Biochemist: The target is a Pseudomonas protein containing an (S)-ureidoglycine aminohydrolase cupin domain, and the starting design is an 85-residue minibinder.

Target: MSLGIDSVIDFAASPAQPLVETIDHGDLLSPPYQARTWVHYQDPSGAFVAGVWEAGSCVEKFVAEHEEFCQILQGTVRLTDEQGEAKEFGPGSQFTIAAGFRGLWENLGTVRKAYVTWAAP

Starting design: GEYKTIRFIVKKIIRFGSQRPTLVYLKPEDSDSDDYYLFAVPASAFRGVEEGDKIEMEIDLDLFLANGVQFFNVKNLSITIIKDD

In silico complex, binder last:
Amino acid sequence: MSLGIDSVIDFAASPAQPLVETIDHGDLLSPPYQARTWVHYQDPSGAFVAGVWEAGSCVEKFVAEHEEFCQILQGTVRLTDEQGEAKEFGPGSQFTIAAGFRGLWENLGTVRKAYVTWAAP
Amino acid sequence: GEYKTIRFIVKKIIRFGSQRPTLVYLKPEDSDSDDYYLFAVPASAFRGVEEGDKIEMEIDLDLFLANGVQFFNVKNLSITIIKDD
């Protein structure tokens, strides 16, 4: 039997609750911040994850563990590579981060984004 | 809700570094089925946990029971790795 309409997830109507946590770790270069993470869909293999992330101002060392697509809904993200070159992404922007990218992730104010990650088998 | 301590076998772990929760596939130890539950857990709580580990978790029972195959976000997580069988 094929999957039905309930397999089509509307994030706005999703019952998912966010995991709310205070982020405080050794790679953090700013004061600790609160993050909220919704996972609205994860496929049975676990490779494909889609949801929303919302977090306060922060600066931290960042390593991309997986291929990722981001759409910024609120705030601005700055990504800086190990050579100091940076790109900024404000509301409405869309970008990908290749697995293996290393640098700094900065939230300029509170950031809210939709995301998809893909964990290569 | 009510809290319950449940033993799980860790089937799979997907880590997202320190910014986001770790996604974990947990099978109840007493289950005869290969079915599992999906959890989003604080990354710090699962640091050092490996696939195949037996763990004991304190979870909010209402959250656990209200979601069929949907994954669960667990608050106030307490995890103990069980090293003896």
């Amino acid at each position: 039997m094929s999957l039905g309409i309930d397999s089509v997830i509307d994030f706005a109507a999703s019952p998912a609750q966010p995991l709310v946590e205070t982020i405080d770790h050794g790679d953090l270069l700013s004061p600790p911040y609160q993050a909220r993470t919704w996972v609205h869909y994860q496929d049975p293999s676990g490779a494909f994850v889609a949801g929303v992330w919302e977090a306060g101002s922060c600066v931290e060392k960042f390593v991309a563990e997986h291929e990722e697509f981001c759409q910024i809904l609120q705030g601005t993200v700055r990504l800086t590579d190990e050579q100091g070159e940076a790109k900024e992404f404000g509301p409405g922007s869309q970008f990908t981060i290749a697995a293996g990218f290393r640098g700094l992730w900065e939230n300029l104010g509170t950031v809210r984004k939709a995301y998809v990650t893909w964990a290569a088998p | 809700g009510e809290y319950k301590t449940i033993r799980f076998i860790v089937k799979k772990i997907i880590r997202f570094g320190s910014q986001r929760p770790t996604l974990v596939y947990l099978k109840p130890e007493d289950s005869d089925s290969d079915d599992y539950y999906l959890f989003a857990v604080p990354a710090s709580a699962f640091r050092g946990v490996e696939e195949g580990d037996k763990i004991e978790m304190e979870i909010d029972l209402d959250l656990f029971l209200a979601n069929g195959v949907q994954f669960f976000n667990v608050k106030n997580l307490s995890i103990t790795i069980i090293k003896d069988d």

What is the site like?

Structural biologist: It spans β-strands and neighbouring loops, mixing aromatic, aliphatic and charged side chains. All structures and binding effects here come from prediction, with nothing measured in a laboratory.

Biochemist: The starting design is our working design, and it has no reliable pose, so its contacts are unknown. Do the binder substitutions F16K, Q19S and P21E strengthen or weaken the complex?

Structural biologist: They are predicted to weaken it. The pose remains uncertain, so contacts cannot say why.

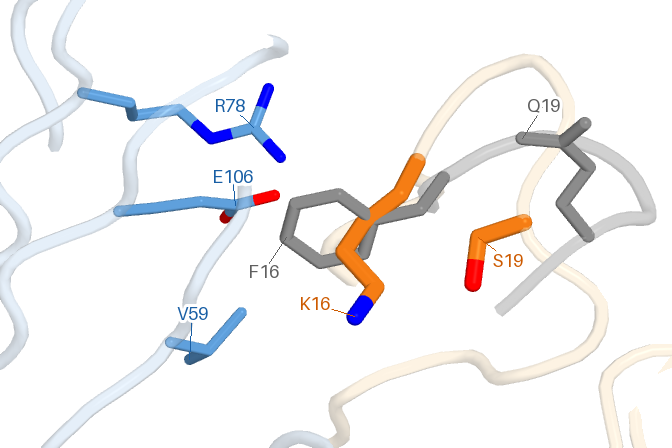
Q19S and F16K near target Val59, Arg78 and Glu106, with the old binder laid onto the new pose; old side chains are gray, new ones orange and target residues blue. In every panel, a dashed line is a polar contact in that particular model; a bond that most other predictions lack is treated as absent in the text.

Biochemist: Does a variant with R20N, A43Y and N73K outperform that unplaced design?

Structural biologist: Predicted performance is on par, so we keep the start. Still, binder Asn20 hydrogen-bonds to target Glu68 and Lys113, and binder Tyr43 rests against target His25.

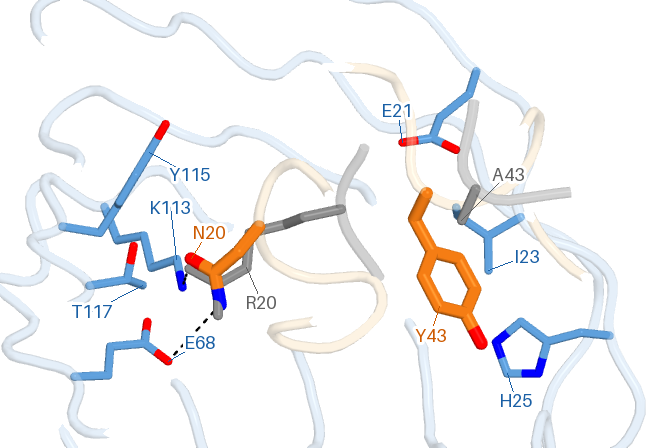
R20N and A43Y with target Glu21, His25, Glu68 and Lys113.

Biochemist: Do G17E, S18R, L23H and Y25K, again without known prior contacts, disrupt association?

Structural biologist: Yes, in the prediction. Three new charges arrive, but no dependable pose emerges to explain the decline.

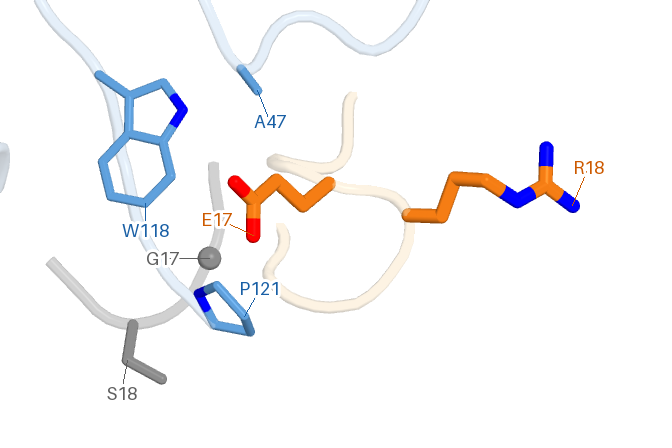
S18R and G17E near target Ala47, Trp118 and Pro121, with the old binder laid onto the new pose.

Biochemist: Would S18H, Q19H, Q70K and F71V, all in unplaced binder loops, strengthen the grip?

Structural biologist: No, predicted binding stays roughly where it was, still without a trustworthy pose.

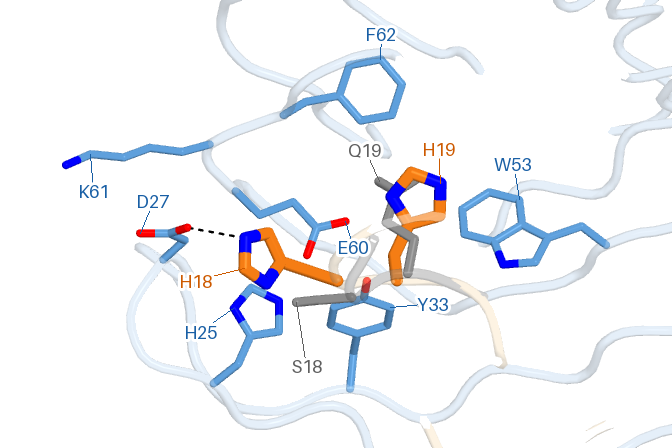
Q19H and S18H near target His25, Trp53 and Phe62.

Biochemist: What do S18H, R20H and L38S do to the same starting design?

Structural biologist: They strengthen the modelled complex, giving a new working design. Binder His18 contacts target His25 and Asp27, and binder Ser38 hydrogen-bonds to target Gln42. Binder His20 packs against target Trp53 and Tyr115 while hydrogen-bonding to Glu68 and Lys113. Histidine's flat, polar ring plausibly suits this aromatic and charged pocket, though the three substitutions share the credit.

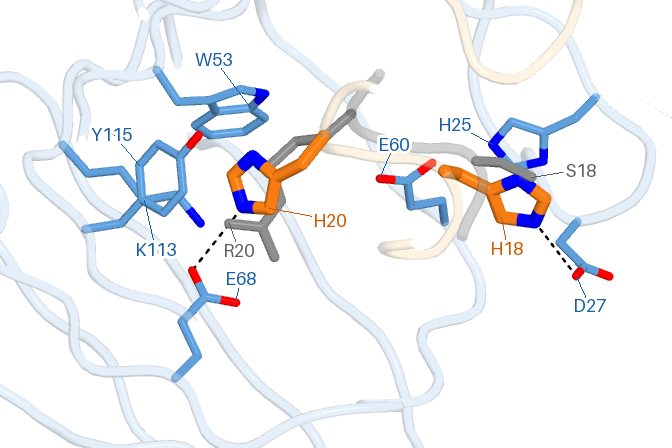
R20H and S18H with target His25, Asp27, Trp53, Glu68, Lys113 and Tyr115.

Biochemist: Binder Gln19 now lies against target Trp53, Phe62 and Trp105 and hydrogen-bonds to Lys113. Binder Pro21 touches target Leu19 and Thr37, while binder Gln70 has no steady partner. Does a Q19M, P21Q and Q70N variant do better?

Structural biologist: It underperforms in the prediction, and the pose becomes unreliable. Methionine cannot replace glutamine's side-chain hydrogen bond, which may contribute.

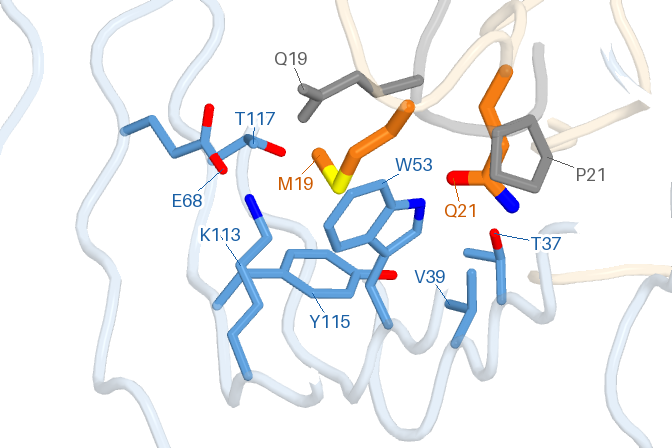
Q19M and P21Q near target Thr37, Trp53 and Lys113.

Biochemist: Binder Tyr25 hydrogen-bonds to the backbone of target Gly46, while binder Asn73 and Lys75 make no lasting contact. Do Y25L, N73T and K75Q disrupt association?

Structural biologist: No, they promote it in the model, and all carry forward. Binder Thr73 meets target Leu19, and binder Gln75 hydrogen-bonds to the backbone of target Val20. This new foothold probably outweighs binder Leu25 only grazing the target and binder His20 losing its bond to target Glu68.

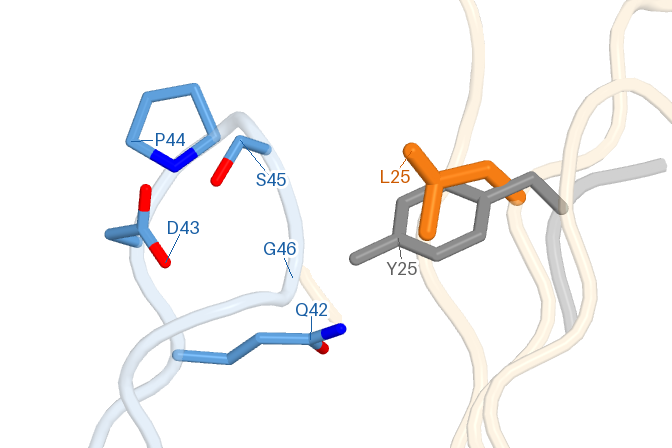
Y25L beside target Gln42 through Gly46.

Biochemist: Would F16L, Q19H, Y36L and S38R tighten the grip? Binder Phe16 covers target His66 and Thr117, and binder Gln19 contacts target Trp53, Trp105 and Lys113. Binder Tyr36 and Ser38 hydrogen-bond to target Pro44's backbone and Gln42, respectively.

Structural biologist: No, the predicted grip weakens. Binder Leu16 loses target Thr117 and binder Leu36 loses its contact, perhaps the cost of smaller side chains. Binder His19 reaches target Glu60, and binder Arg38 bonds to target backbone, evidently without compensating.

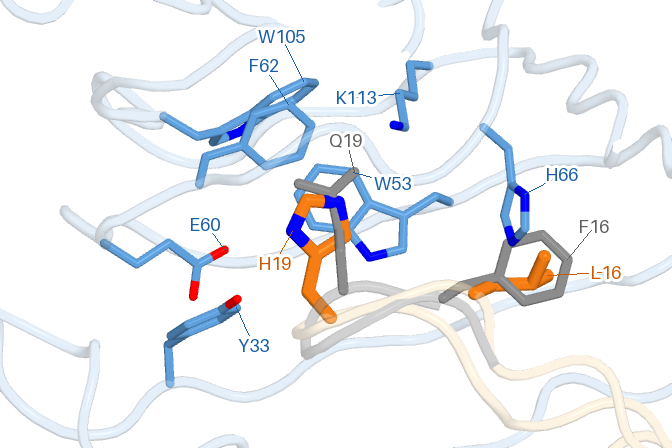
Q19H and F16L with target Trp53, Glu60, His66 and Trp105.

Biochemist: Binder Leu25 skims the target's Pro44 loop, binder Val69 is free, and binder Gln75 holds target Val20. Which way do L25I, V69A and Q75E move the complex?

Structural biologist: Toward weaker predicted binding. Binder Glu75 has no stable contact, probably because glutamate cannot donate a hydrogen bond to a backbone carbonyl. The other two change few contacts.

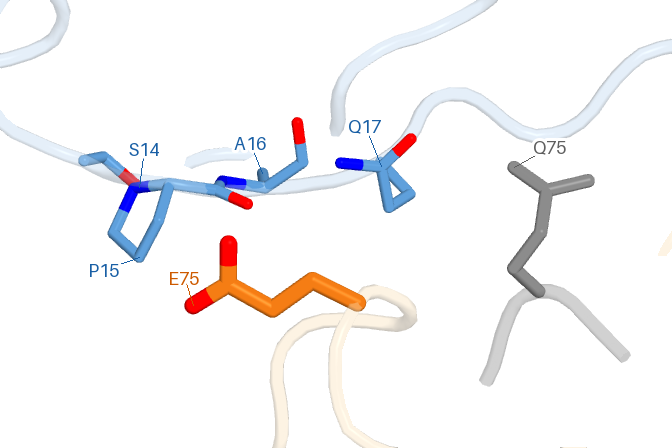
Q75E near target Ser14 through Gln17, with the old binder laid onto the new pose.

Biochemist: Binder Gln19 still sits by target Trp53, Trp105 and Lys113, and binder Leu23 touches target Val49. Does Q19H with L23V beat the working design?

Structural biologist: Yes, by prediction, and it takes over. Binder His19 packs among target Trp53, Phe62 and Trp105 and hydrogen-bonds to Glu60. Binder Val23 meets target Gln42 and Gly46, while binder Phe16 picks up target Val49. His19 made the same contacts in the earlier losing variant, suggesting its companions caused that loss.

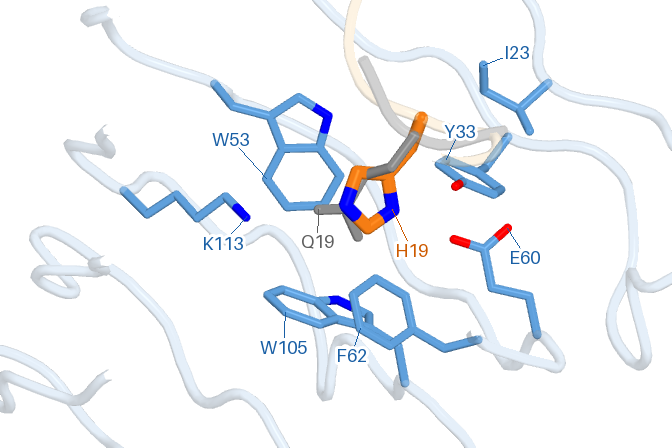
Q19H with target Trp53, Glu60, Phe62 and Trp105.

Biochemist: Binder Ile14 touches target Gly46 and His66, binder Pro21 target Leu19 and Thr37, and binder Phe71 target Val39, Tyr41 and Gln42. Do I14V, P21A and F71V disrupt association?

Structural biologist: No, predicted association improves, and we keep them. The pose shifts: binder Val14 contacts target Val49, His66 and Ala119, and binder Lys12 bonds to that alanine's backbone. Binder Ala21 and Val71 retain most of the old contacts. Smaller side chains may let the binder settle better, although binder His20 loses its bonds to target Glu68 and Lys113.

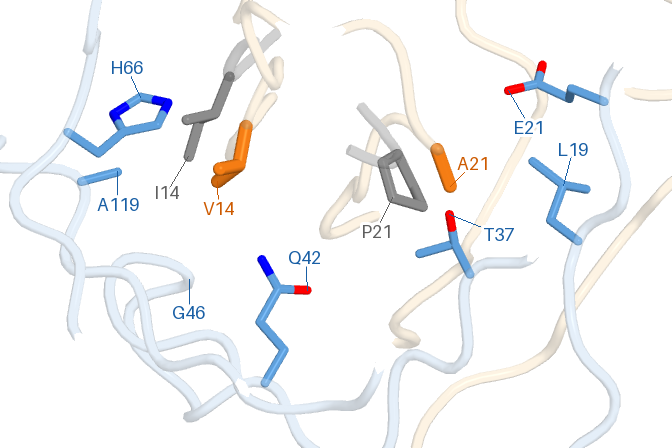
I14V and P21A with target Leu19, Thr37, His66 and Ala119.

Biochemist: Binder Val41 and Asn67 just brush target Leu19 and Pro15, respectively, and binder Ala66 touches nothing steadily. Would V41D, A66G and N67D strengthen the grip?

Structural biologist: No, predicted binding falls sharply. Binder Asp41 puts charge beside nonpolar target Leu19, and glycine may loosen the binder's helix. Binder His19 also loses target Glu60, though these contacts hardly explain so large a drop.

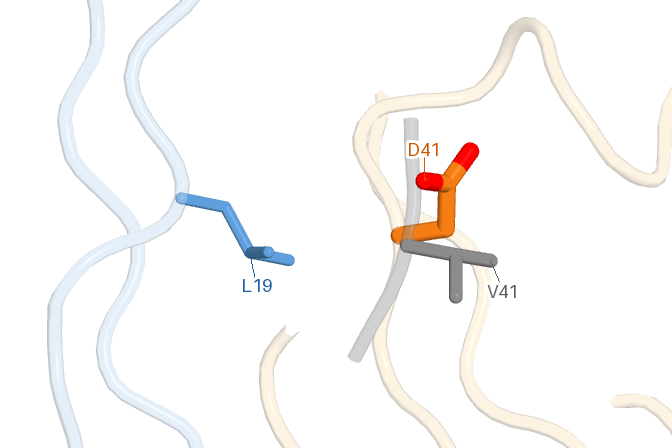
V41D beside target Leu19.

Biochemist: Binder Lys11 is free, and binder Arg15 bonds through its backbone to target His66. Binder Gln70 lies on target Tyr41 and bonds to Gln42's backbone. Do K11R, R15L and Q70M strengthen or weaken the complex?

Structural biologist: They weaken it in the model. Binder Leu15 keeps the backbone bond, and binder Arg11 only grazes target Pro44. Binder Met70 retains the packing but loses the hydrogen bond, a likely contributor.

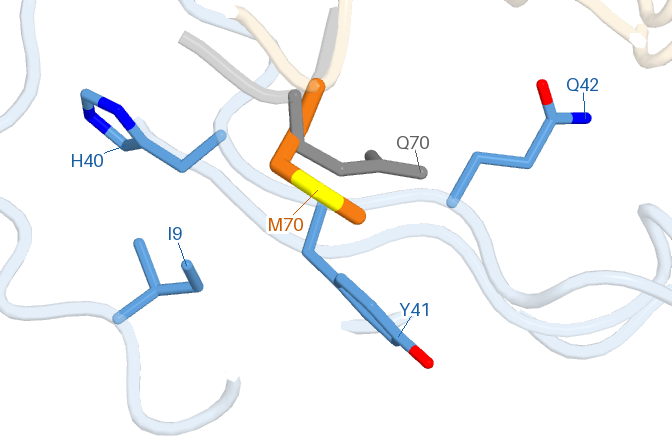
Q70M with target Ile9, Tyr41 and Gln42.

Biochemist: Binder Gly17 and Val24 graze target Glu65 and Gln42, respectively, while binder Tyr36 and Met57 now have no steady partners. Is a G17S, V24A, Y36K and M57I variant better?

Structural biologist: It is predicted to be, and becomes the working design. Binder Ser17 brushes target Val63 and Glu65, and binder Lys36 brushes target Pro44. Such faint contacts leave the gain unexplained.

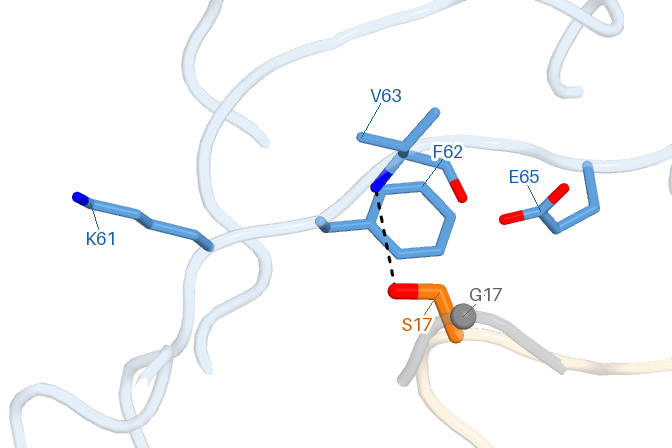
G17S near target Val63 and Glu65.

Biochemist: Do K36L, G68I, Q70K and V71I disrupt association? Binder Lys36 skims target Pro44, and binder Gly68 is free. Binder Gln70 holds target Ile9, Tyr41 and Gln42, and binder Val71 touches target Val39 and Tyr41.

Structural biologist: Yes, severely, according to the prediction. Binder Leu36 packs against target Pro44, but binder Lys70 loses every steady contact and binder Ile71 loses target Val39. Replacing glycine may also strain this binder loop.

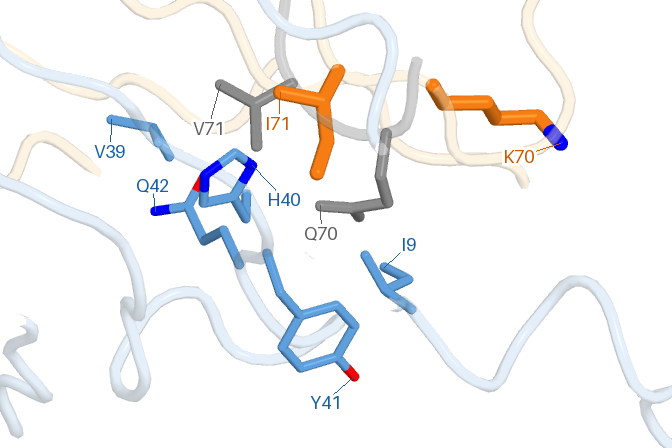
V71I and Q70K near target Ile9, Val39, Tyr41 and Gln42.

Biochemist: Binder Lys11 remains free, and binder Phe16 covers target Val49, His66 and Thr117. Would K11L and F16L improve the grip?

Structural biologist: Predicted binding hardly moves, so the working design stays. Binder Leu16 trades target His66 for Tyr115, apparently filling this patch adequately in the current pose.

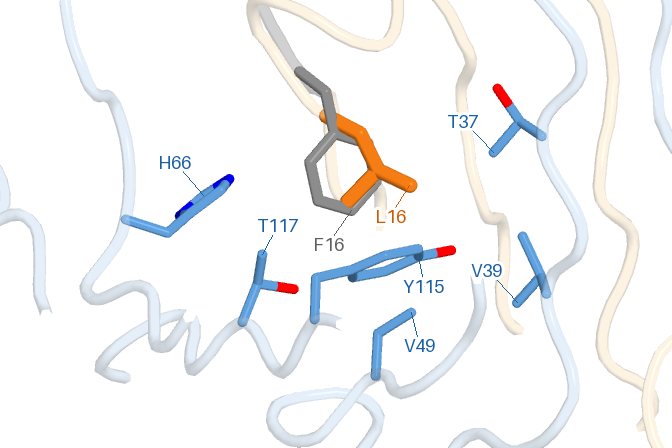
F16L with target Val49, His66, Tyr115 and Thr117.

Biochemist: Binder Glu51, Ile55 and Ile82 have no steady target contacts. What do E51D, I55V and I82T do to the complex?

Structural biologist: They greatly weaken it in the prediction. None of the replacements engages the target, though binder Val69 loses target Ala16. The contacts offer little explanation; trimming two isoleucines might disturb the binder's fold.

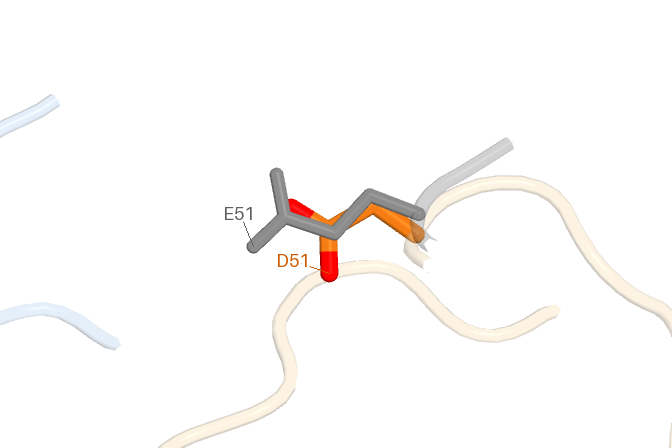
E51D, with no target residue close enough to be drawn.

Biochemist: Binder Lys12 contacts target Gly46 and Ala119, binder Phe16 covers its usual patch, and binder Leu25 and Lys36 skim the target's Pro44 loop. Does a K12L, F16V, L25R and K36F variant outperform the working design?

Structural biologist: No, it is predicted to be far worse. Binder Arg25 and Phe36 engage target Pro44, but binder Leu12 loses the bond to target Ala119, binder Val16 keeps only target Val49, and binder Val14 loses target His66 and Ala119. Loosening that binder strand probably outweighs the gains.

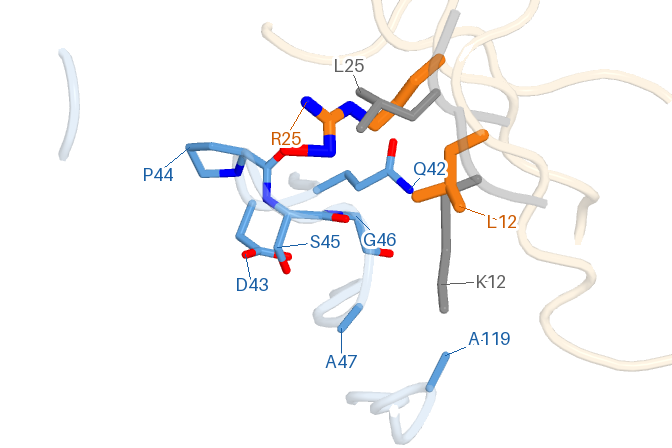
L25R and K12L with target Gln42, Pro44, Gly46 and Ala119.

Biochemist: Which design comes out best?

Structural biologist: The one completed by G17S, V24A, Y36K and M57I. Its predicted binding is far better than the start's, and its interface is confidently modelled.

Final design: GEYKTIRFIVKKIVRFSHHHATVALLKPEDSDSDDKYSFAVPASAFRGVEEGDKIEIEIDLDLFLANGVQVFTVQNLSITIIKDD

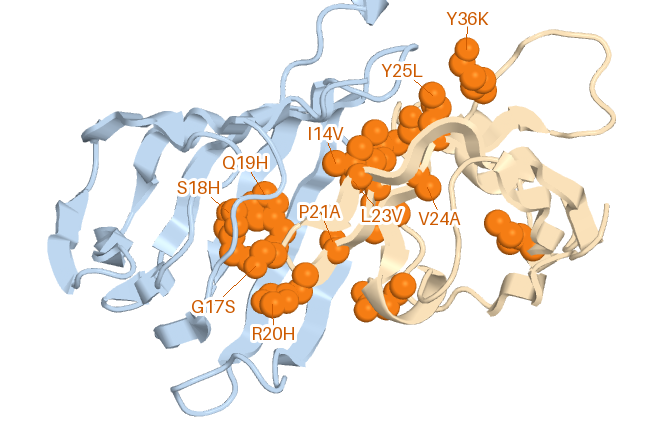
The final complex, with the target pale blue, the binder pale orange and side chains that differ from the start as orange spheres.

Biochemist: What does this target want from a binder?

Structural biologist: The predictions favor polar rings at binder positions 18 to 20. In the final model, binder His18 packs against target Phe62 and Trp105; binder His19 against target Trp53, Lys113 and Tyr115; and binder His20 against target Ile23 and His25, with a hydrogen bond to Glu60.

They also favor compact nonpolar residues at binder 14, 21, 23 and 71, facing target residues such as Ala119, Thr37 and Val39, and phenylalanine or leucine at binder 16, over target Val49 and Thr117. Hydrogen-bonding side chains complete the interface: binder Lys12 with target Ala119, binder Ser38 and Gln70 with target Gln42, and binder Thr73 and Gln75 with target Gln17 and Val20.

They disfavor combinations that remove those hydrogen bonds, put acids at binder 41 or 75, or trim the binder's isoleucines at 55 and 82. Because substitutions came in groups, each single-position preference remains an inference.